The target, a bacterial mobilisation domain-containing protein from Actinomycetes, had this sequence: MTDQNLDAWQFTCRLNADRADYVRALSDRLEISAAETVRLALDVLTDRVPPSVLEELRELPPETRKELARLTQEVNKIGTNVNQAVRAVNTRVVDEMFILEAEEDGADPEEIEKKRAELGDLRAVIKREMQEVFLELVRLRGELEAACQS

The starting design, an 80-residue minibinder, had this sequence: MDDEDFYEEIIYLMIDELGDILKEVKSVKNKPENKILAKLLKFLLKKFNKFFSSAGGSSGDKKIFYIFKKMLDEADELIS

A model of the two together, with the target as the first chain:
Amino acid sequence: MTDQNLDAWQFTCRLNADRADYVRALSDRLEISAAETVRLALDVLTDRVPPSVLEELRELPPETRKELARLTQEVNKIGTNVNQAVRAVNTRVVDEMFILEAEEDGADPEEIEKKRAELGDLRAVIKREMQEVFLELVRLRGELEAACQS
Amino acid sequence: MDDEDFYEEIIYLMIDELGDILKEVKSVKNKPENKILAKLLKFLLKKFNKFFSSAGGSSGDKKIFYIFKKMLDEADELIS
């Protein structure tokens, strides 16, 4: 059983012949592990980098292909972190509305104070996540500048 | 710094970085990897546009909306 409360988890599955052939061919073409190939495929399923990017990587010289595959993984990681930040912001909005409604309805002051503390923690998480996304963008730009000069 | 000021400041910093990334991708438009880079950039722009829409700080800010629209149009030209 998968526990979605964990930040990461490991599992084993069997692939039918068609999926196994696809994973092996893509892994060989991109010179990455099967695990990374599956992660890229899952990114497609979760509406990440378009599948056509993976196909176009096949047409590049090996060194260029390896570098762009790595950049693609970094872009997907940034997208994941943006999605996490979006979820945290949405939770903040809902919690702020809940506190306003509870105060208006005369809810227990002790419960309101507990919720305000949780909101403060959430705001700190949001700031940290946004800072991490920004730093990841700066890193990506630097890598692109270096790659474009080569 | 109040939270809304922080969010707005860091959003504009991110927009500046995305603009610099677009500039780099444009500089290689004659290379075979250009389309792949443009598709990666378009993906990022869509994610950040969604993020801006969800953040809600300056949610009616037409300036940020048009900046992203312009960058998306430029990425689409590189892909086409």

The site was a largely helical, hydrophobic surface with charged edges. The binder's first helix lay along target Met130, Phe134, Leu137 and Leu144, with salt bridges to Arg123, Lys127 and Arg141. Its second helix covered target Val49, Leu57 and Leu60 and the stretch from Leu68 to Val86. All complexes described here were modelled, and the outcomes drawn from them are predictions rather than measurements.

Trial 1 changed binder Ile21 to Met, in the first helix, where the isoleucine had rested against target Leu140, Arg141 and Leu144. Predicted affinity was higher, and the variant became the current lead. Methionine kept those partners and also reached target Leu137, while binder Glu24 and Val25 settled against target Leu144. A longer, unbranched side chain probably fitted this leucine-rich patch more closely.

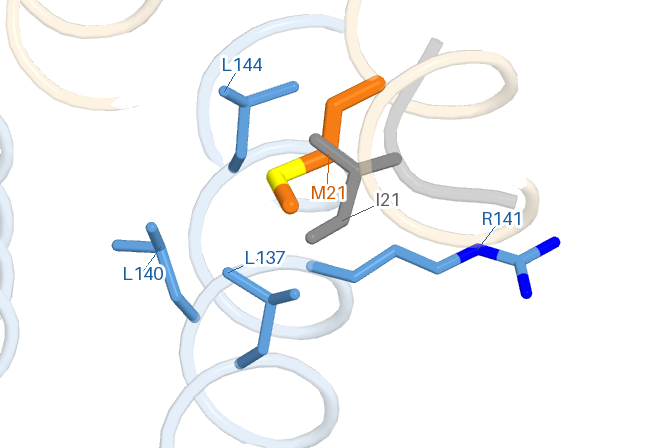
Binder Ile21 to Met, with the old side chain in gray, the new one in orange and target Leu137, Leu140, Arg141 and Leu144 in blue. Throughout, dashed lines are the polar contacts of just the one model drawn; only those that persist from model to model count as bonds in the text.

Trial 2 combined Lys50 to Met in the binder's second helix with Asp61 to Leu in its third. The lysine had touched target Leu40, Ala41 and Val44, and the aspartate had formed a salt bridge with target Arg29. Predicted affinity was about the same, so neither mutation was kept. Methionine met the same residues, while leucine gave up the salt bridge but lay against target Arg29 and Leu30. These peripheral contacts may have contributed little.

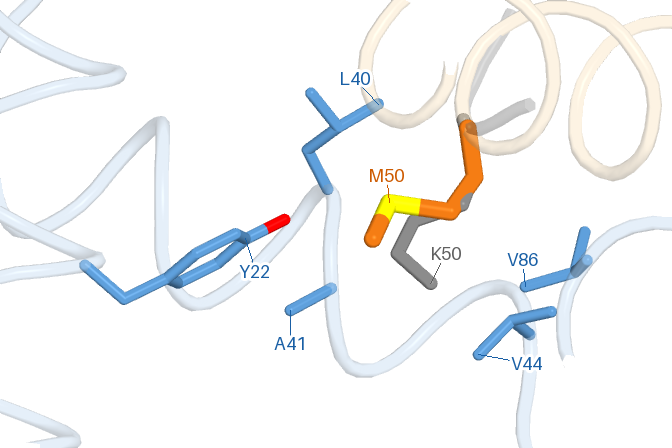
Binder Lys50 to Met, shown with target Leu40, Ala41 and Val44.

In trial 3, binder Val25, which had touched target Leu144 from the first helix, became Tyr, and Ala55, a loop residue that grazed target Val89, became Gln. Predicted affinity was far lower. The binder could not be placed reliably, leaving no new contacts to interpret. A bulky ring may not have fitted where valine sat, but the two mutations were not separated.

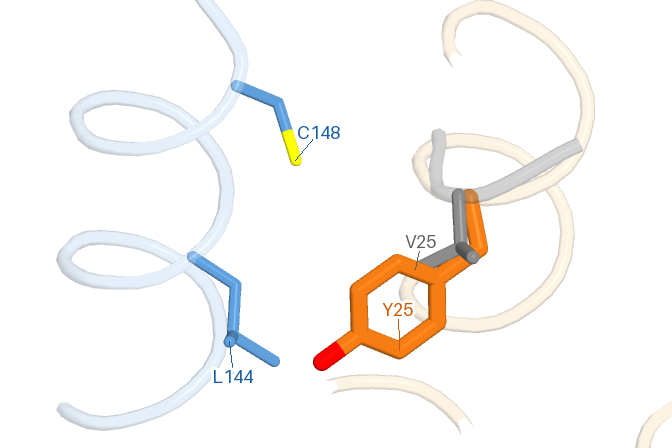
Binder Val25 to Tyr, with target Leu144 and Cys148.

Trial 4 changed binder Phe43 to Leu and Lys62 to Trp. From the second helix, the phenylalanine had contacted target Asp47, Arg48, Val49 and Val75; from the third, the lysine had touched target Leu30 and paired with Glu31. The variant had lower predicted affinity than the current lead. Neither replacement held a stable contact. Leucine was perhaps too small to span the gap between the target's loop and helix, though the lost salt bridge could also have mattered.

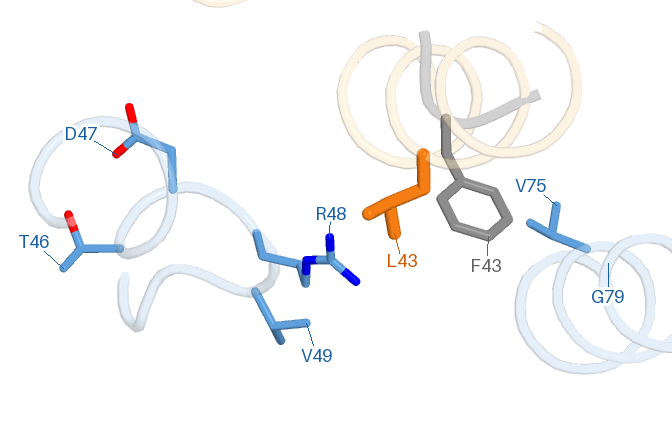
Binder Phe43 to Leu, with target Asp47, Arg48, Val49 and Val75.

Trial 5 made two mutations in the binder's second helix, Lys31 to His and Leu44 to Phe. The lysine had hydrogen-bonded to the backbone of target Cys148 and Ser150, and the leucine had sat against target Val75 and Ile78. Predicted affinity came out much lower. Histidine lost the hydrogen bonds, whereas phenylalanine kept leucine's partners and added target Leu137 and Leu140. The ring may have crowded the interface despite its wider reach, or the missing bonds may have been the greater cost.

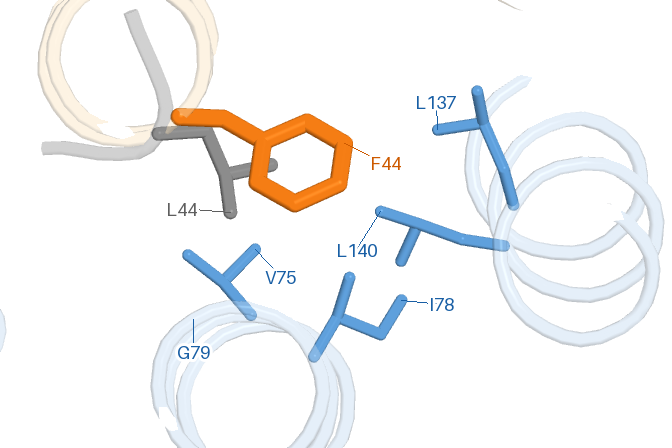
Binder Leu44 to Phe, with target Val75, Ile78, Leu137 and Leu140.

Trial 6 changed only binder Leu18 to Tyr, at a first-helix position touching target Leu137. Predicted affinity was far lower, and no dependable binding arrangement emerged. The likely explanation is that this hydrophobic spot had no room for a larger ring and no partner for its hydroxyl.

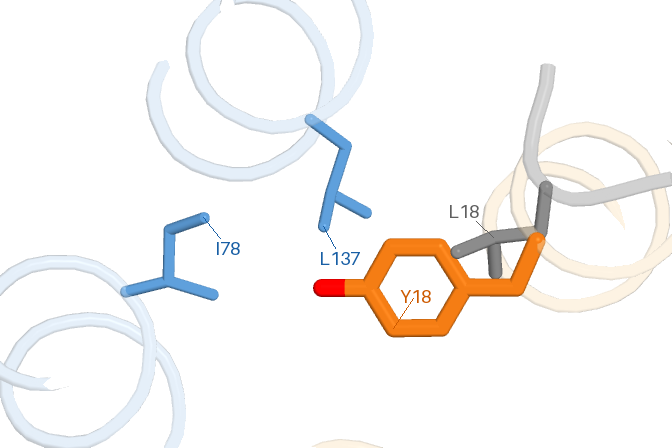
Binder Leu18 to Tyr, with target Ile78 and Leu137.

Trial 7 paired binder Met14 to Gln with Leu41 to Gln. The methionine, in the first helix, had nestled among target Met130, Val133, Phe134 and Leu137, and the leucine, in the second, had met target Leu144. The result was a much lower predicted affinity. The modelled complex was too uncertain to assign contacts. Burying polar amides against hydrophobic side chains was probably unfavorable, although each position's share is unknown.

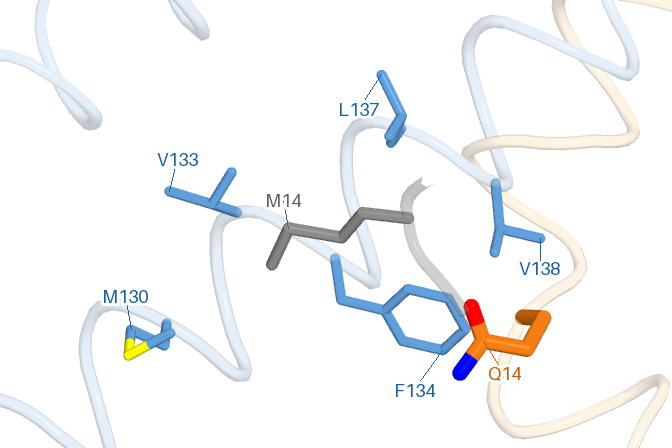
Binder Met14 to Gln, with the variant overlaid on the earlier design's pose beside target Met130, Val133, Phe134 and Leu137.

Trial 8 changed binder Met14 to Tyr, in that same hydrophobic patch, and Gly57 to Asp, in a loop where glycine had only brushed target Arg29. Predicted affinity was higher, and both mutations joined Met21 in the current lead. Tyrosine retained methionine's partners and added a hydrogen bond to the backbone of target Met130, while aspartate made no lasting contact. A ring that filled the patch and satisfied its hydroxyl is a plausible explanation, but neither mutation was tested alone.

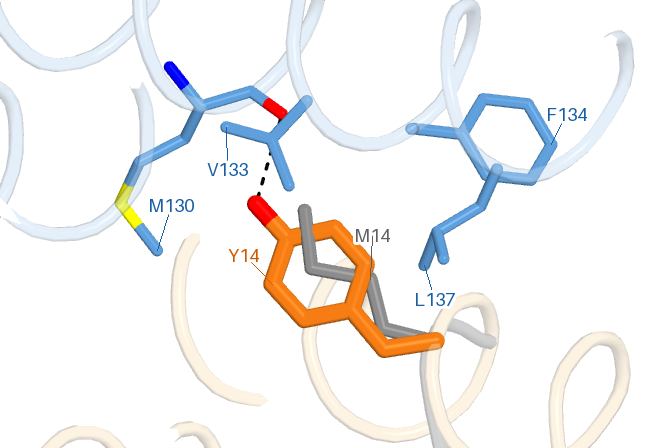
Binder Met14 to Tyr, with target Met130, Val133, Phe134 and Leu137.

Trial 9 changed binder Tyr14 to Val and Val25 to Ser, altering the residues that faced the target's Met130 patch and Leu144, respectively. Predicted affinity was far lower than for the current lead. Valine reached only target Leu137 and could not supply the hydrogen bond, while serine scarcely met target Leu144. Shrinking both side chains probably left the first helix poorly packed against the target.

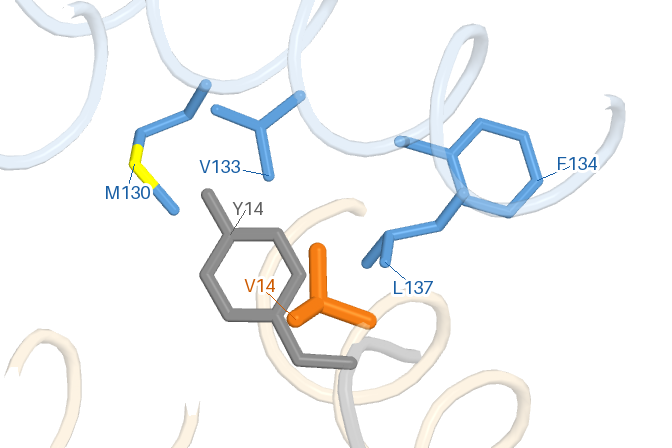
Binder Tyr14 to Val, with target Met130, Val133, Phe134 and Leu137.

Trial 10 introduced binder Leu41 to Phe and Lys50 to His. In the current lead, the leucine touched target Leu144 and the lysine no longer had a regular partner. This pair gave lower predicted affinity. Histidine picked up target Leu40 and Val44, but phenylalanine had no stable contact with the target. The gain at the edge apparently did not make up for the packing lost elsewhere.

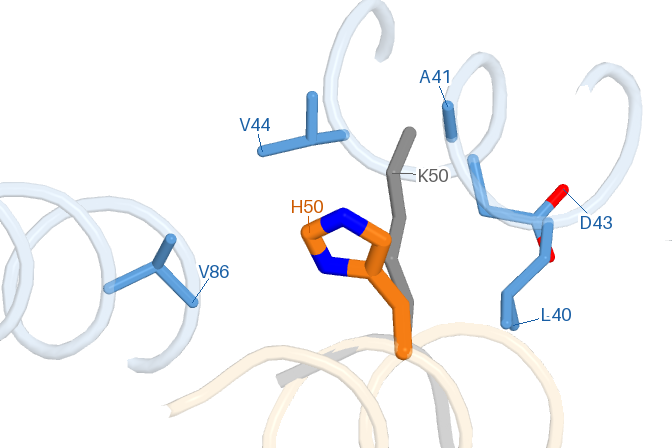
Binder Lys50 to His, with the old binder overlaid on the new pose near target Leu40, Asp43 and Val44.

Trial 11 combined binder Leu41 to Phe, again opposite target Leu144, with Asp20 to Thr, where the first helix touched target Arg141. Predicted affinity was lower here too. Threonine maintained the arginine contact, while phenylalanine again lost target Leu144 and neighboring binder Leu40 came away from target Leu71 and Val75. The recurrence suggests that a ring at position 41 unsettled the second helix, although that mutation never appeared alone.

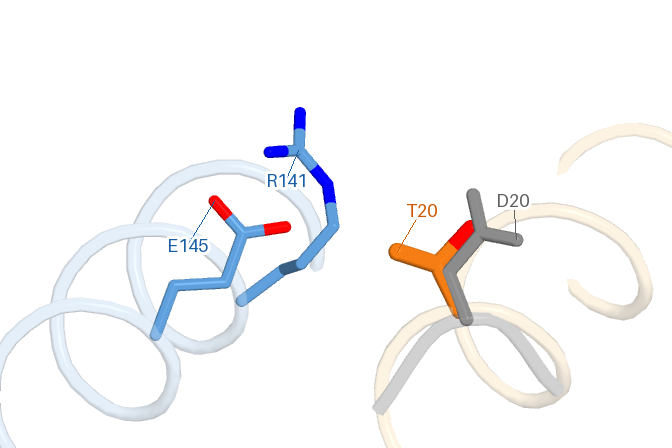
Binder Asp20 to Thr, with target Arg141 and Glu145.

Trial 12 changed binder Phe43 to Asp and Leu44 to Ile, neighbors that together had covered target Asp47 through Val49, Val75 and Ile78. The variant's predicted affinity was much lower. Aspartate found no steady partner, and isoleucine held target Val75 but lost Ile78. Replacing a broad ring with a short acid near target Asp47 probably cost packing and may have added repulsion, and the altered branching next door could have contributed.

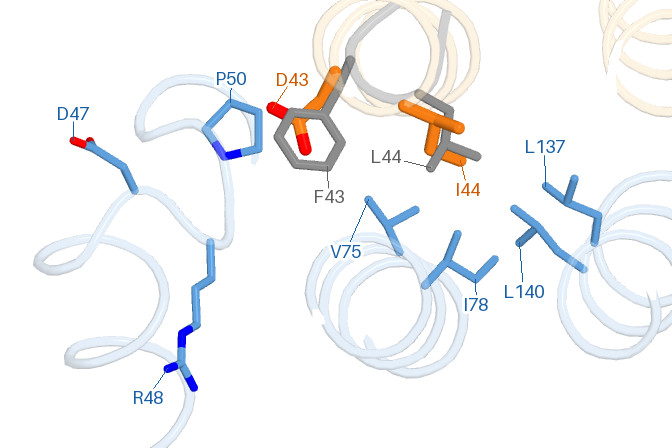
Binder Leu44 to Ile and Phe43 to Asp, with target Asp47, Arg48, Val75 and Ile78.

In trial 13, the binder's first helix received Leu13 to Lys and Glu24 to Thr. The leucine had touched target Phe134; the glutamate had lain against target Leu144, Cys148 and the similarly charged Glu145. Predicted affinity was essentially unchanged, and the current lead stayed. Both replacements kept the same partners. Lysine's hydrocarbon stem presumably stood in for leucine, and removing the like-charge pairing brought no evident net benefit.

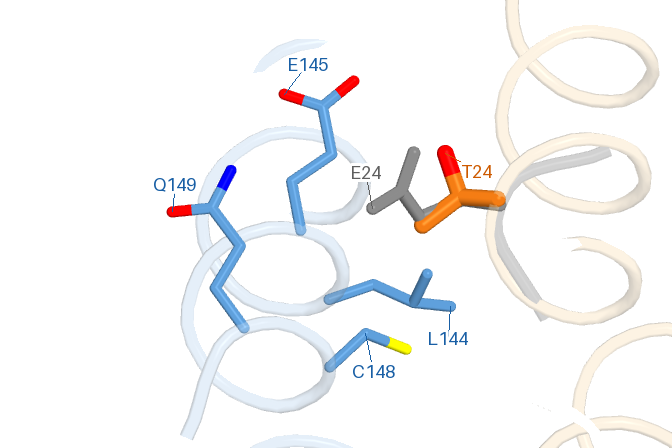
Binder Glu24 to Thr, with target Leu144, Glu145 and Cys148.

Trial 14 repeated binder Glu24 to Thr, beside target Glu145, together with Ile10 to Met, where isoleucine had contacted target Met130, Gln131 and Phe134. There was little difference in predicted affinity, and the pair was not carried forward. Each new side chain touched the same residues as its predecessor, suggesting that both positions tolerated some change in shape.

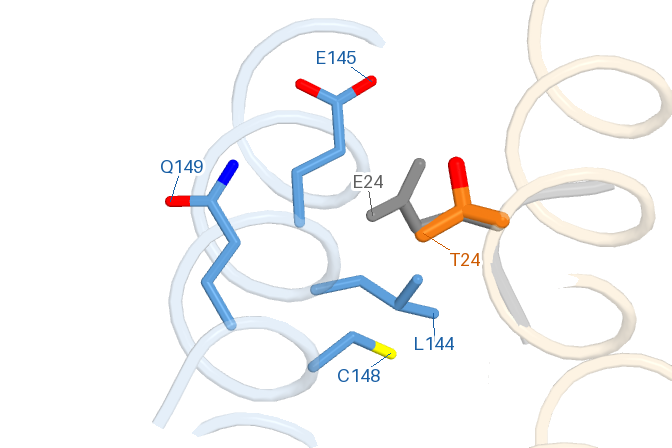
Binder Glu24 to Thr, shown beside target Leu144, Glu145, Cys148 and Gln149.

Trial 15 changed binder Glu33 to Val and Glu74 to Gln. The former had touched target Thr64 and Leu68 from early in the second helix; the latter, in the third helix, had no consistent target contact. Predicted affinity stayed about level, leaving the current lead in place. Valine retained only target Leu68, and glutamine remained unengaged. Gains and losses elsewhere may have balanced out, or neither glutamate mattered much.

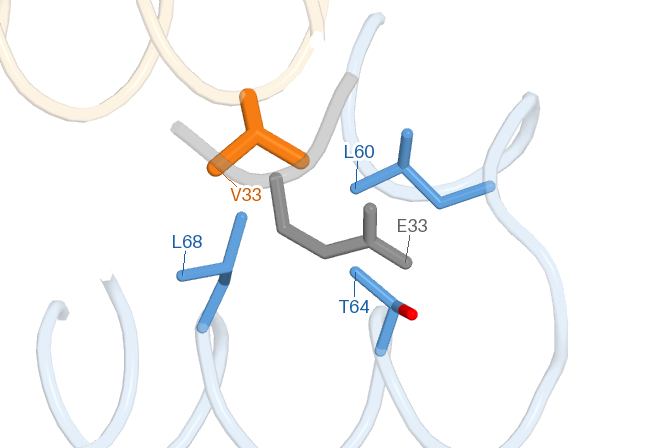
Binder Glu33 to Val, with target Leu60, Thr64 and Leu68.

Trial 16 tested binder Ile10 to Met alone, at the first-helix position facing target Met130, Gln131 and Phe134. Predicted affinity hardly moved, and the isoleucine was retained. Methionine touched the same residues, so its extra length apparently found nothing new to grip, in contrast to position 21.

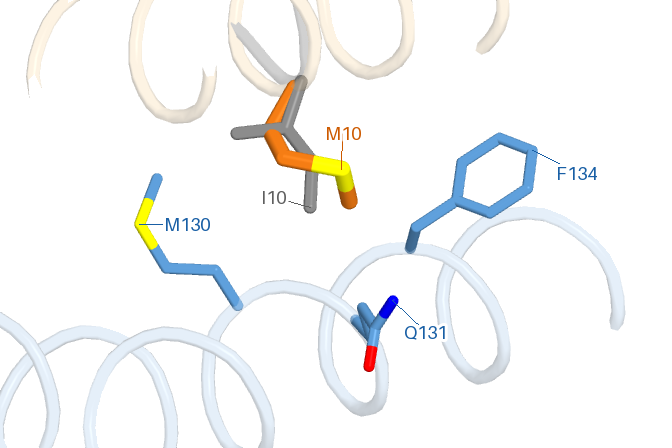
Binder Ile10 to Met, with target Met130, Gln131 and Phe134.

Trial 17 changed Ile36 to Tyr and Phe51 to Leu in the binder's second helix. The isoleucine had contacted target Glu56, Leu57, Leu60 and Leu68, and the phenylalanine target Val82 and Val86. Predicted affinity was comparable to that of the current lead, which was kept. Tyrosine added target Val53 and a hydrogen bond to Thr72, and leucine added target Ala85. Losses elsewhere, including the contact between binder Leu41 and target Leu144, may have offset these gains.

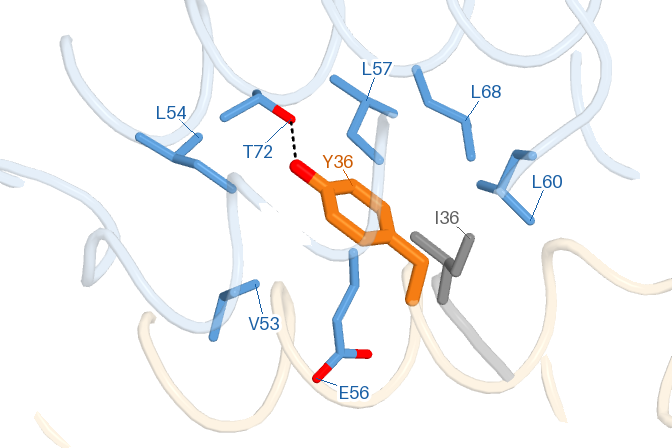
Binder Ile36 to Tyr, with target Val53, Glu56, Leu57, Leu60, Leu68 and Thr72.

The best design overall came from trial 8 and carried Ile21 to Met, Met14 to Tyr and Gly57 to Asp. Its interface was modelled with confidence, and its predicted affinity was far higher than that of the starting design. Its sequence was: MDDEDFYEEIIYLYIDELGDMLKEVKSVKNKPENKILAKLLKFLLKKFNKFFSSAGDSSGDKKIFYIFKKMLDEADELIS

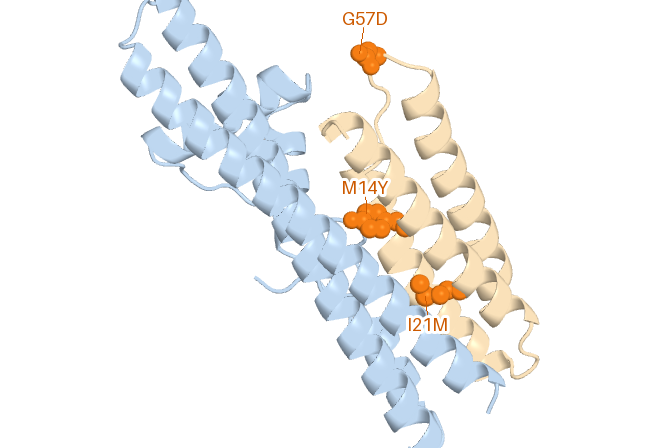
The whole final complex, with the target in pale blue, the binder in pale orange and side chains that differ from the start as orange spheres.

The predictions favored a binder with two helices presenting closely fitted hydrophobic side chains. On the first, they favored flexible Met21 against target Leu137, Leu140 and Leu144, the only gain traced to a single mutation, and a large residue at position 14, where tyrosine both packed and bonded to the backbone of target Met130. Moderately sized binder Leu18 and Val25 completed that face. On the second helix, the preferred design kept aromatic Phe43 against the target's Asp47 to Val49 loop, Leu41 against target Leu144, and Leu44 against target Val75 and Ile78. Binder Tyr7, Leu40 and Phe48, and the salt bridges from binder Asp3, Glu17 and Lys39, also formed part of the interface but were never varied.

Binder positions 10, 13, 24, 33, 36 and 51 accepted the substitutions tried with little predicted effect. The clearest thing to avoid was tyrosine at position 18. With the caution due to paired mutations, the predictions also disfavored glutamine or valine at 14, tyrosine or serine at 25, glutamine or phenylalanine at 41, loss of the ring at 43, and phenylalanine or isoleucine at 44. Extra contacts did not reliably raise predicted affinity; the predictions favored side chains whose size and polarity matched the space they filled.